The target is Sporulation initiation phosphotransferase F from Nitrososphaeria.

Target sequence: MSSSSDKSIIIVDDEIELADLFKEFLKKEGFNAISFTDPIMALEYFRETSGKHSLIITDMRMPDINGIDLAKNIREINNEIKIFLMTAFDAKDLKDHENFKIARIDRIIQKPIRFPDLREMINDAWKK

Starting minibinder: GITKEELKEVALLKLKYKDQKGELARMAAAAFINFMKAEDDEAFEKYARELISLYKEIRKALQ

Predicted complex (target, then binder):
């Protein structure tokens, strides 16, 4: 198996139990997954490893920086990585955020999310 | 079945009570994990309804 970067996923969610649950689910599905509860630490990790990952899944509401601002910072490093943003709120409200256009979110995921649906969304994103 | 509005309510209630403690909160956390893992519609609907019921009980207990 030579395509580690093709299925490598970073999860950012400030709720430790959910971050762990997402990571374990994705590993069971055959993805390489690492999770962060601190978006600042996720960004620092990404700076060191930006070419090794193909997808970031981030929650919208987190302490310190939100998911749109995280995505903007990721785009300053890597324009090609796929970014999914999870939100409990209406997607149209997110499009009014100052940094939404620069963030270039590939998919907005309306919460609550089911793991079977997440699997399909990820597979769809990599098929193009 | 569960409506789109009820599903949105689950997400918002989860966010509102995510730091809540106690027996009801622990039951809601467990139901939420099962909800996320549900592979069929019957299990999905069962856990969604359980979650809404538990969050309503938490809300009532906090009044």
């Amino acid at each position: 198996m030579s395509s580690s970067s093709d299925k490598s996923i970073i999860i950012v969610d400030d709720e430790i139990e959910l971050a762990d649950l997402f990571k374990e689910f994705l590993k069971k599905e055959g993805f390489n997954a690492i999770s962060f509860t601190d978006p600042i630490m996720a960004l620092e990790y990404f700076r060191e490893t930006s070419g090794k990952h193909s997808l970031i899944i981030t929650d919208m509401r987190m302490p310190d920086i939100n998911g749109i601002d995280l995505a903007k910072n990721i785009r300053e490093i890597n324009n090609e990585i796929k970014i999914f943003l999870m939100t409990a709120f209406d997607a149209k409200d997110l499009k009014d955020h100052e940094n939404f256009k620069i963030a270039r979110i590939d998919r907005i995921i309306q919460k609550p999310i089911r793991f079977p649906d997440l699997r399909e969304m990820i597979n769809d994103a990599w098929k193009k | 079945g569960i409506t789109k509005e009820e599903l949105k309510e689950v997400a918002l209630l989860k966010l509102k009570y995510k730091d809540q403690k106690g027996e009801l909160a622990r039951m809601a956390a467990a139901a939420f994990i099962n909800f996320m893992k549900a592979e069929d519609d019957e299990a999905f609907e069962k856990y969604a309804r359980e979650l809404i019921s538990l969050y309503k009980e938490i809300r009532k207990a906090l009044q």

All structures and binding changes here are computed rather than measured, and reflect how a structure prediction model judges each variant's interface.

The first variant, M36Q, brings a large predicted loss. Met36, on the binder's second helix, rests against the target's Phe22 and Phe115 and shares a backbone hydrogen bond with the latter. With glutamine, the model cannot place the binder reliably, which suggests that a polar amide suits this aromatic patch poorly.

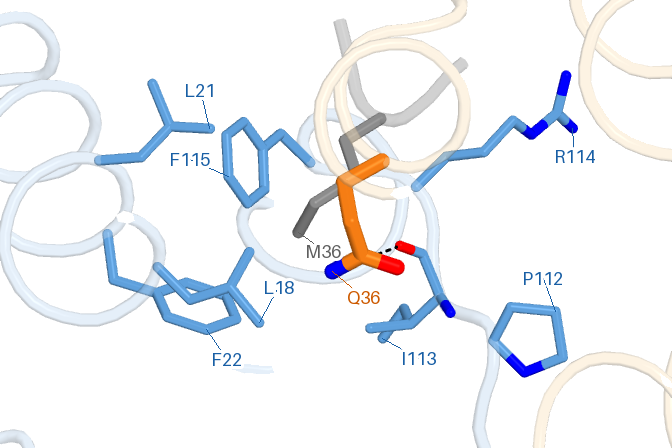
M36Q near the target's Phe22 and Phe115, with the old side chain gray, the new one orange and target residues blue. Here and below, any dashes link polar atoms that lie close in one sampled model; the text goes by what most predictions agree on, which may be fewer bonds.

Pairing M36S with D40Y is expected to reduce affinity sharply. No convincing complex emerges. The binder's loop residue Asp40 only grazes the target's Arg114, so shrinking Met36 to a polar serine is the likelier cause, though the edits cannot be separated.

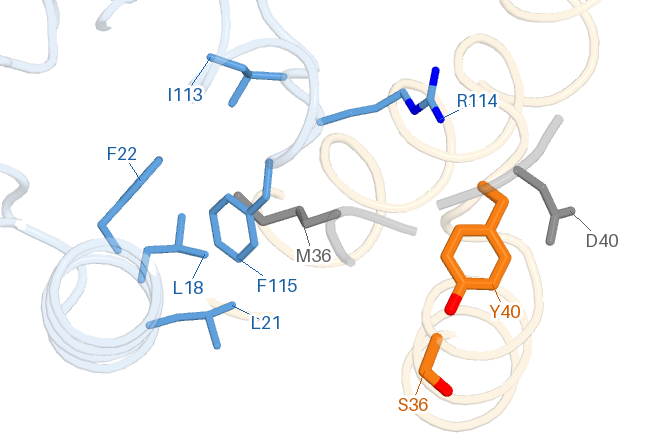
M36S and D40Y, overlaid on the earlier pose, near the target's Phe22, Arg114 and Phe115.

L15E and K18R together give a predicted gain, and both enter the working design. On the binder's first helix, Leu15 lies against the target's Arg61 and Phe89, whereas glutamate forms a salt bridge with Arg61. In the following loop, Arg18 keeps lysine's bridge to the target's Asp14 and its contact with the target's Glu15. The binder's Leu12 loses touch with the target's Ala88. The new charge pair may explain the gain, but neither edit is tested alone.

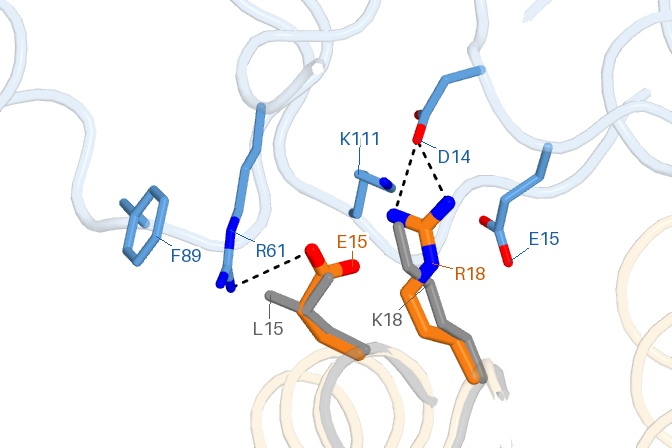
L15E and K18R beside the target's Asp14, Glu15, Arg61 and Phe89.

With K14R and F35D, the modelled interface deteriorates badly, leaving no dependable binding position. In the working design, Lys14 pairs with the target's Glu15, and Phe35 leans on the target's Pro112 and Arg114. Arginine preserves the charge, so trading an aromatic ring for a short acid may be the harsher change.

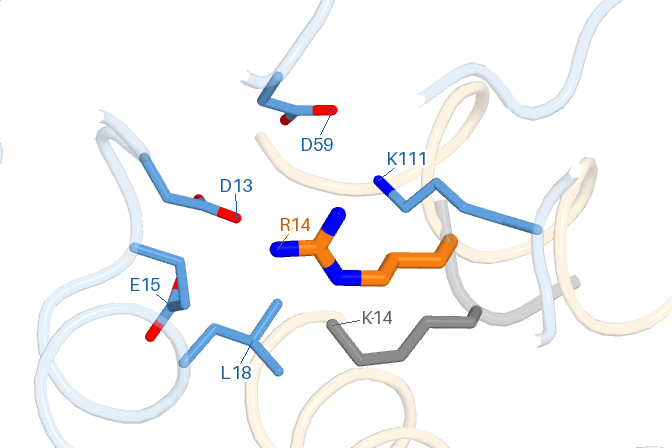
K14R near the target's Glu15, Asp59 and Lys111.

Combining L7A with R18N is predicted to be very damaging. Alanine shortens the side chain that meets the target's Pro112, and asparagine lacks the charge that pairs with the target's Asp14. Either could explain why the binder's placement becomes uncertain.

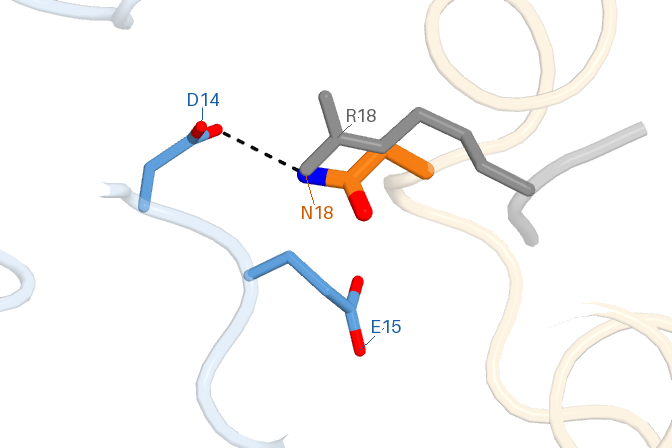
R18N beside the target's Asp14 and Glu15.

F44E produces a large predicted gain and joins the working design. Phe44, on the binder's third helix, lies against the target's Arg114. Glutamate keeps that contact and adds a salt bridge, probably a better match for a positively charged neighbour. Elsewhere, the binder's Ala11 and Phe32 pick up contacts with the target's Ala88 and Pro112 respectively, while its Glu39 loses a bridge to the target's Arg119.

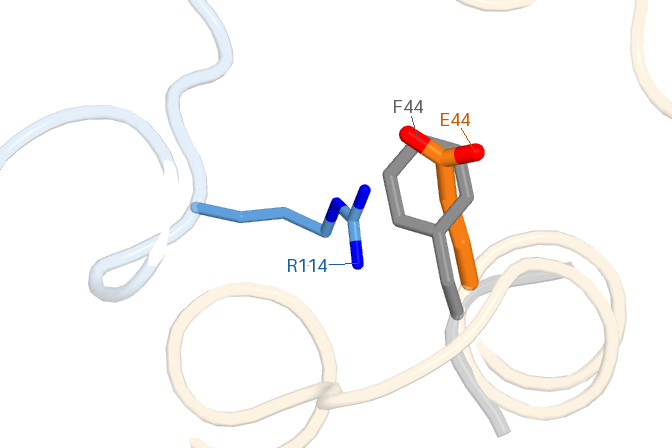
F44E beside the target's Arg114.

L12T is expected to reduce affinity. The binder's Leu12 now sits against the target's Phe89, while threonine finds no lasting partner. The shorter, more polar side chain seems unable to cover that ring.

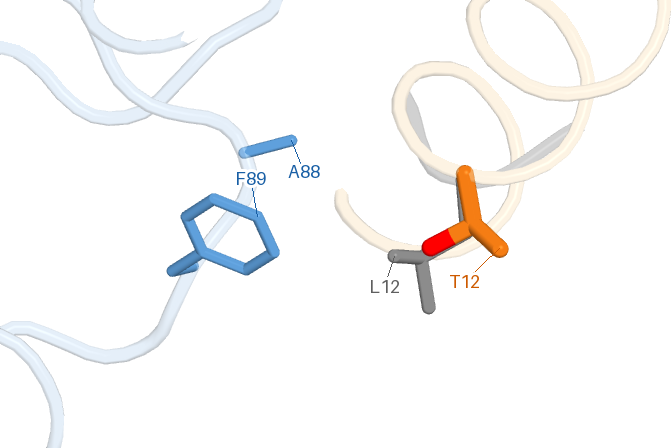
L12T near the target's Ala88 and Phe89.

Making E15Y on the binder leads to a predicted loss. In the current model, this glutamate only brushes the target's Arg61, Ala88 and Lys111. Tyrosine settles against Arg61, but the binder's Arg18 loses its hold on the target's Asp14 and Glu15, so the ring may cost more nearby than it contributes.

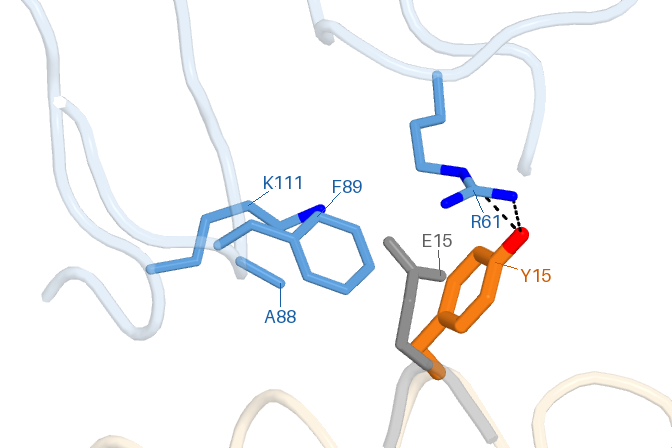
E15Y among the target's Arg61, Ala88, Phe89 and Lys111.

The modelled interface deteriorates severely under M36W plus E44D. The model finds no trustworthy arrangement of the two chains. Tryptophan may crowd the target's Phe22 and Phe115, and the shorter aspartate may struggle to reach its Arg114, but each edit's share is unknown.

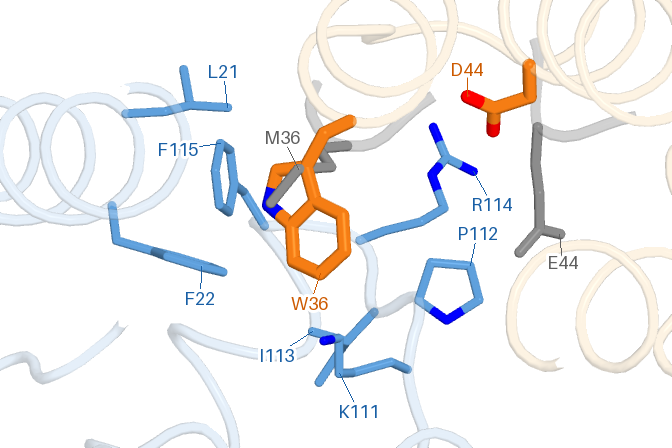
M36W and E44D near the target's Phe22, Arg114 and Phe115.

L7F is predicted to be highly damaging. Leucine fits against the target's Pro112, whereas the phenylalanine variant cannot be docked with confidence. Both are hydrophobic, which points to size or shape as the problem.

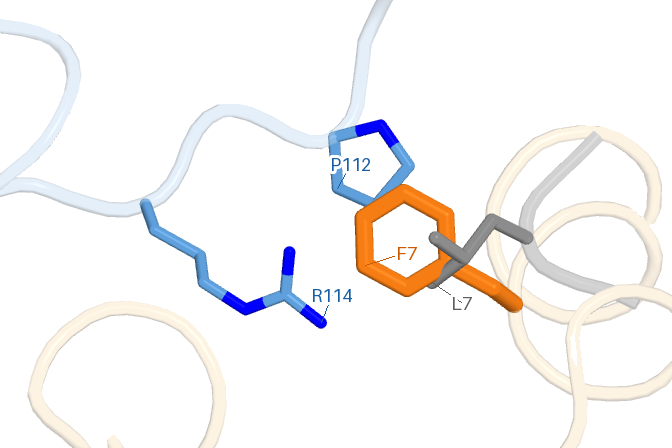
L7F beside the target's Pro112 and Arg114.

A large predicted loss follows K14L. The salt bridge to the target's Glu15 disappears, and leucine makes no steady contact in its place. The binder's Val10, Ala11 and Arg18 also lose packing, and new contacts from its Lys8 and Phe35 apparently do not compensate. The lysine's charge pair may help seat the first helix.

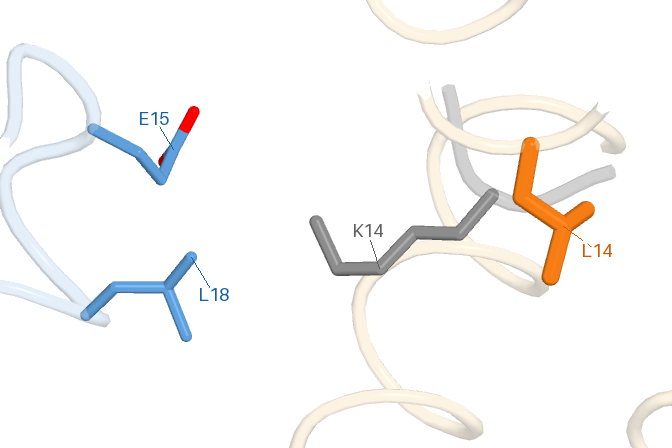
K14L near the target's Glu15 and Leu18.

M36A is expected to weaken binding greatly. Alanine retains both the backbone hydrogen bond and the contact with the target's Phe115, but no longer reaches its Phe22. The binder's Asp40 gains a backbone hydrogen bond with the target's Arg114, yet methionine's long nonpolar reach appears to matter much more.

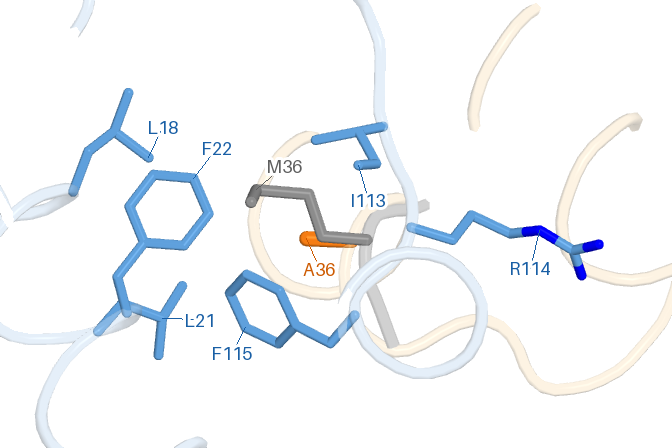
M36A facing the target's Phe22 and Phe115.

With A38W, the predicted loss is steep. Ala38 sits in the loop after the binder's second helix and makes a backbone hydrogen bond with the target's Arg114. Tryptophan leaves the binding mode unresolved, perhaps because the loop has no room for its bulk.

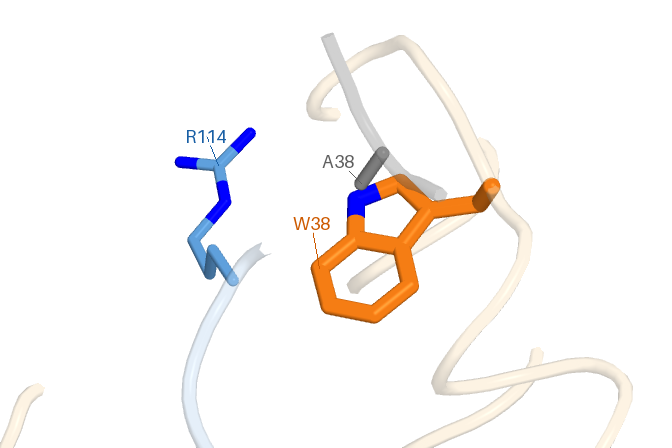
A38W beside the target's Arg114.

E39Q is predicted to be tolerated, with no clear change, so the working design keeps Glu39. This loop residue only skims the target's Arg114, Pro116 and Arg119, and glutamine still skims the first two. Its charge seems to contribute little here.

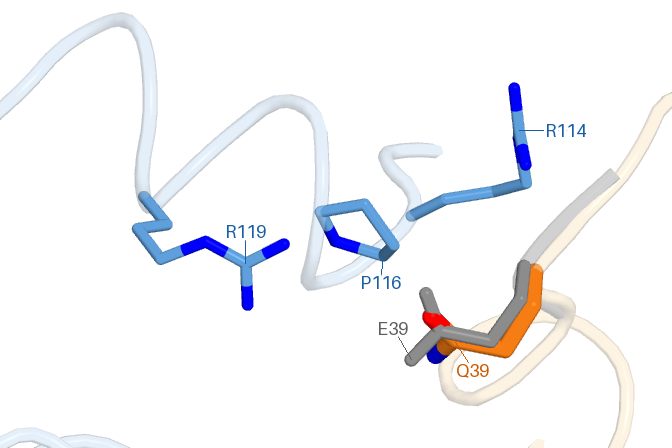
E39Q near the target's Arg114, Pro116 and Arg119.

The modelled interface improves with F32Y, which is carried forward. On the binder's second helix, tyrosine touches the target's Leu18 and Pro112 just as phenylalanine does. The binder's Arg18 gains a salt bridge to the target's Glu15, but the contacts do not reveal how the added hydroxyl helps.

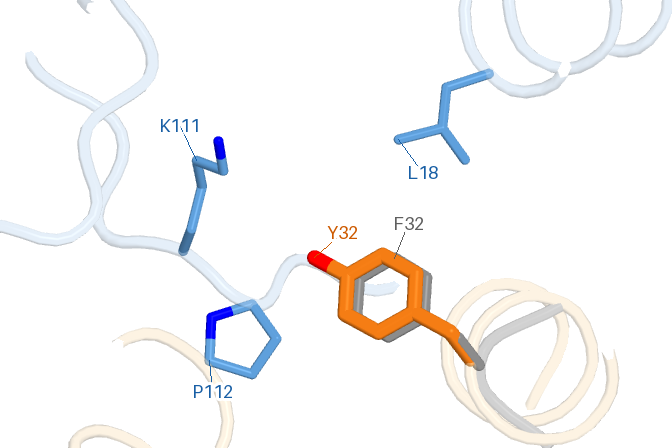
F32Y beside the target's Leu18, Lys111 and Pro112.

A11R with A38I is expected to reduce affinity substantially, and the complex becomes uncertain. The binder's small Ala11 nestles against the target's Ala88 and Lys111, where arginine would add bulk and a like charge. Branched isoleucine could also disturb the loop's backbone bond to the target's Arg114.

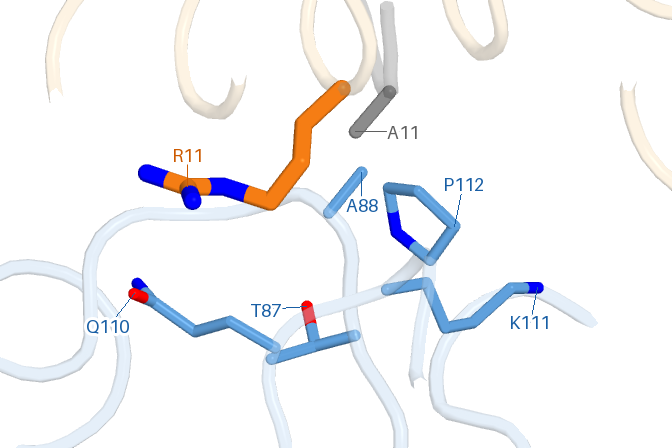
A11R among the target's Ala88, Lys111 and Pro112.

K14E causes a heavy predicted loss. Lysine's bridge to the target's Glu15 gives way to a glancing contact with its Lys111. The binder's Arg18 trades the target's Glu15 for Asp59, coming close to the positive Lys111, and the binder's Leu12 leaves the target's Phe89. Alongside K14L, this suggests that position 14 needs its positive charge.

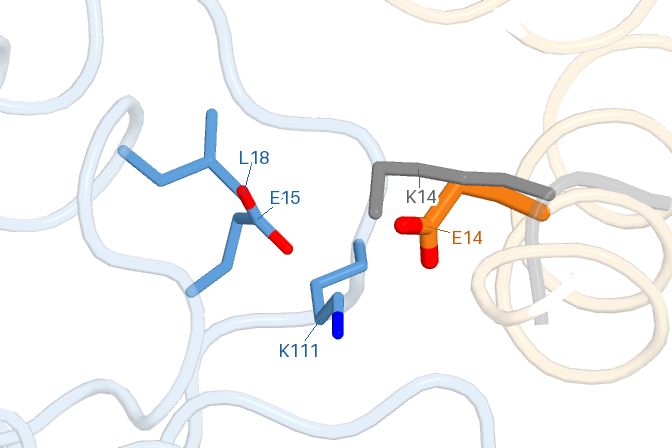
K14E near the target's Glu15, Leu18 and Lys111.

Together, M36D and A38Y are predicted to be severely damaging. The binder has no well-defined place on the target. Aspartate puts a charge where methionine meets the target's Leu21, Phe22 and Phe115, while tyrosine enlarges the loop residue bonded to its Arg114. Earlier single edits make both plausible causes.

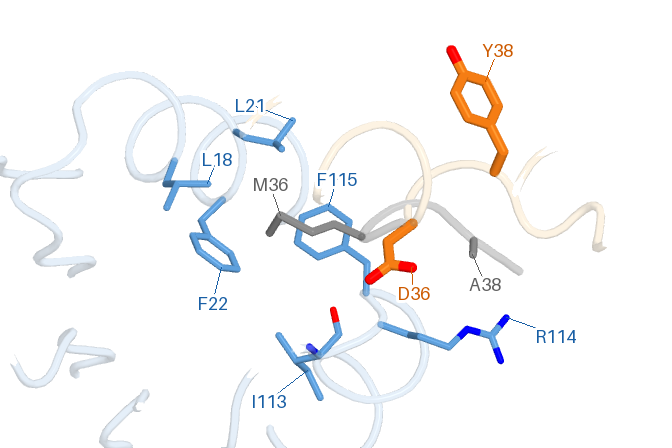
M36D and A38Y near the target's Leu21, Phe22, Arg114 and Phe115.

L51A leaves predicted binding about the same and is not kept. Neither residue at this third-helix position makes steady contact with the target. The binder's Glu15 gains a contact with the target's Phe89, while its Tyr32 loses one with the target's Leu18.

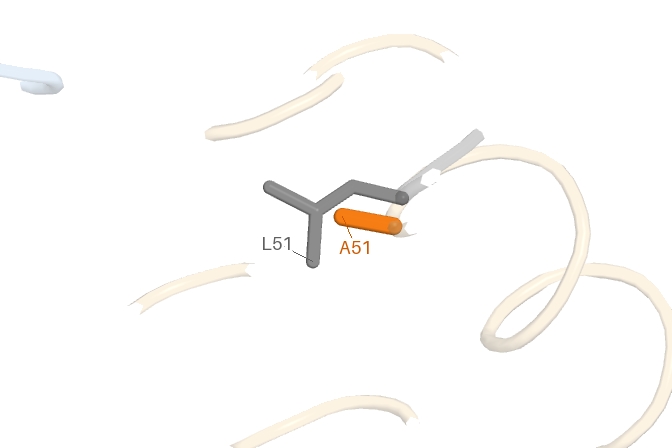
L51A on the binder, with no target residue close enough to draw.

The best design overall carries L15E, K18R, F32Y and F44E, a large predicted gain over the start.

Its sequence is: GITKEELKEVALLKEKYRDQKGELARMAAAAYINFMKAEDDEAEEKYARELISLYKEIRKALQ

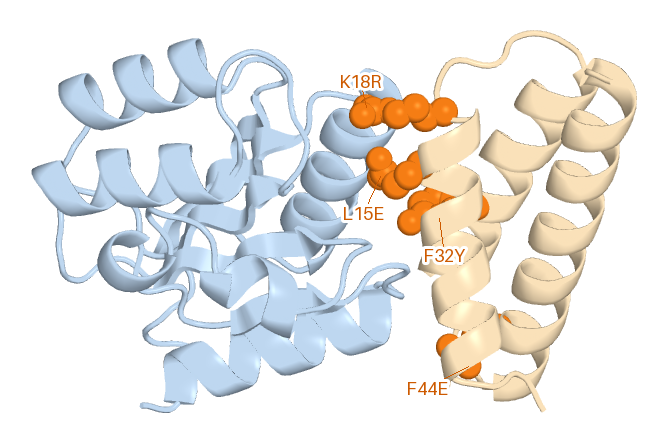
The final complex, with the target pale blue, the binder pale orange and the side chains changed from the start as orange spheres.

For this target, the predictions favor closely fitted hydrophobic contacts flanked by complementary charges. The binder's Met36 supplies a long, flexible nonpolar side chain for the target's Leu21, Phe22 and Phe115. The binder's Leu7, Val10, Tyr32 and Phe35 gather around the target's Pro112, with leucine preferred to phenylalanine at 7 and tyrosine to phenylalanine at 32. Leucine at 12 covers the target's Phe89.

Around these, the models favor Lys14 and Arg18 on the binder facing the target's acidic Asp14 and Glu15, and glutamate at binder position 44 facing the target's Arg114. Glutamate at binder position 15, introduced together with Arg18, bridges to the target's Arg61 and Lys111 in the final model, despite lying near two target acids.

Binder positions 39 and 51 tolerate the edits tried. The predictions argue against shortening Met36 or making it polar, removing the positive charge at 14, and putting bulky rings at 7 or 38. On the weaker evidence of paired edits, they also favor keeping position 11 small and position 35 aromatic.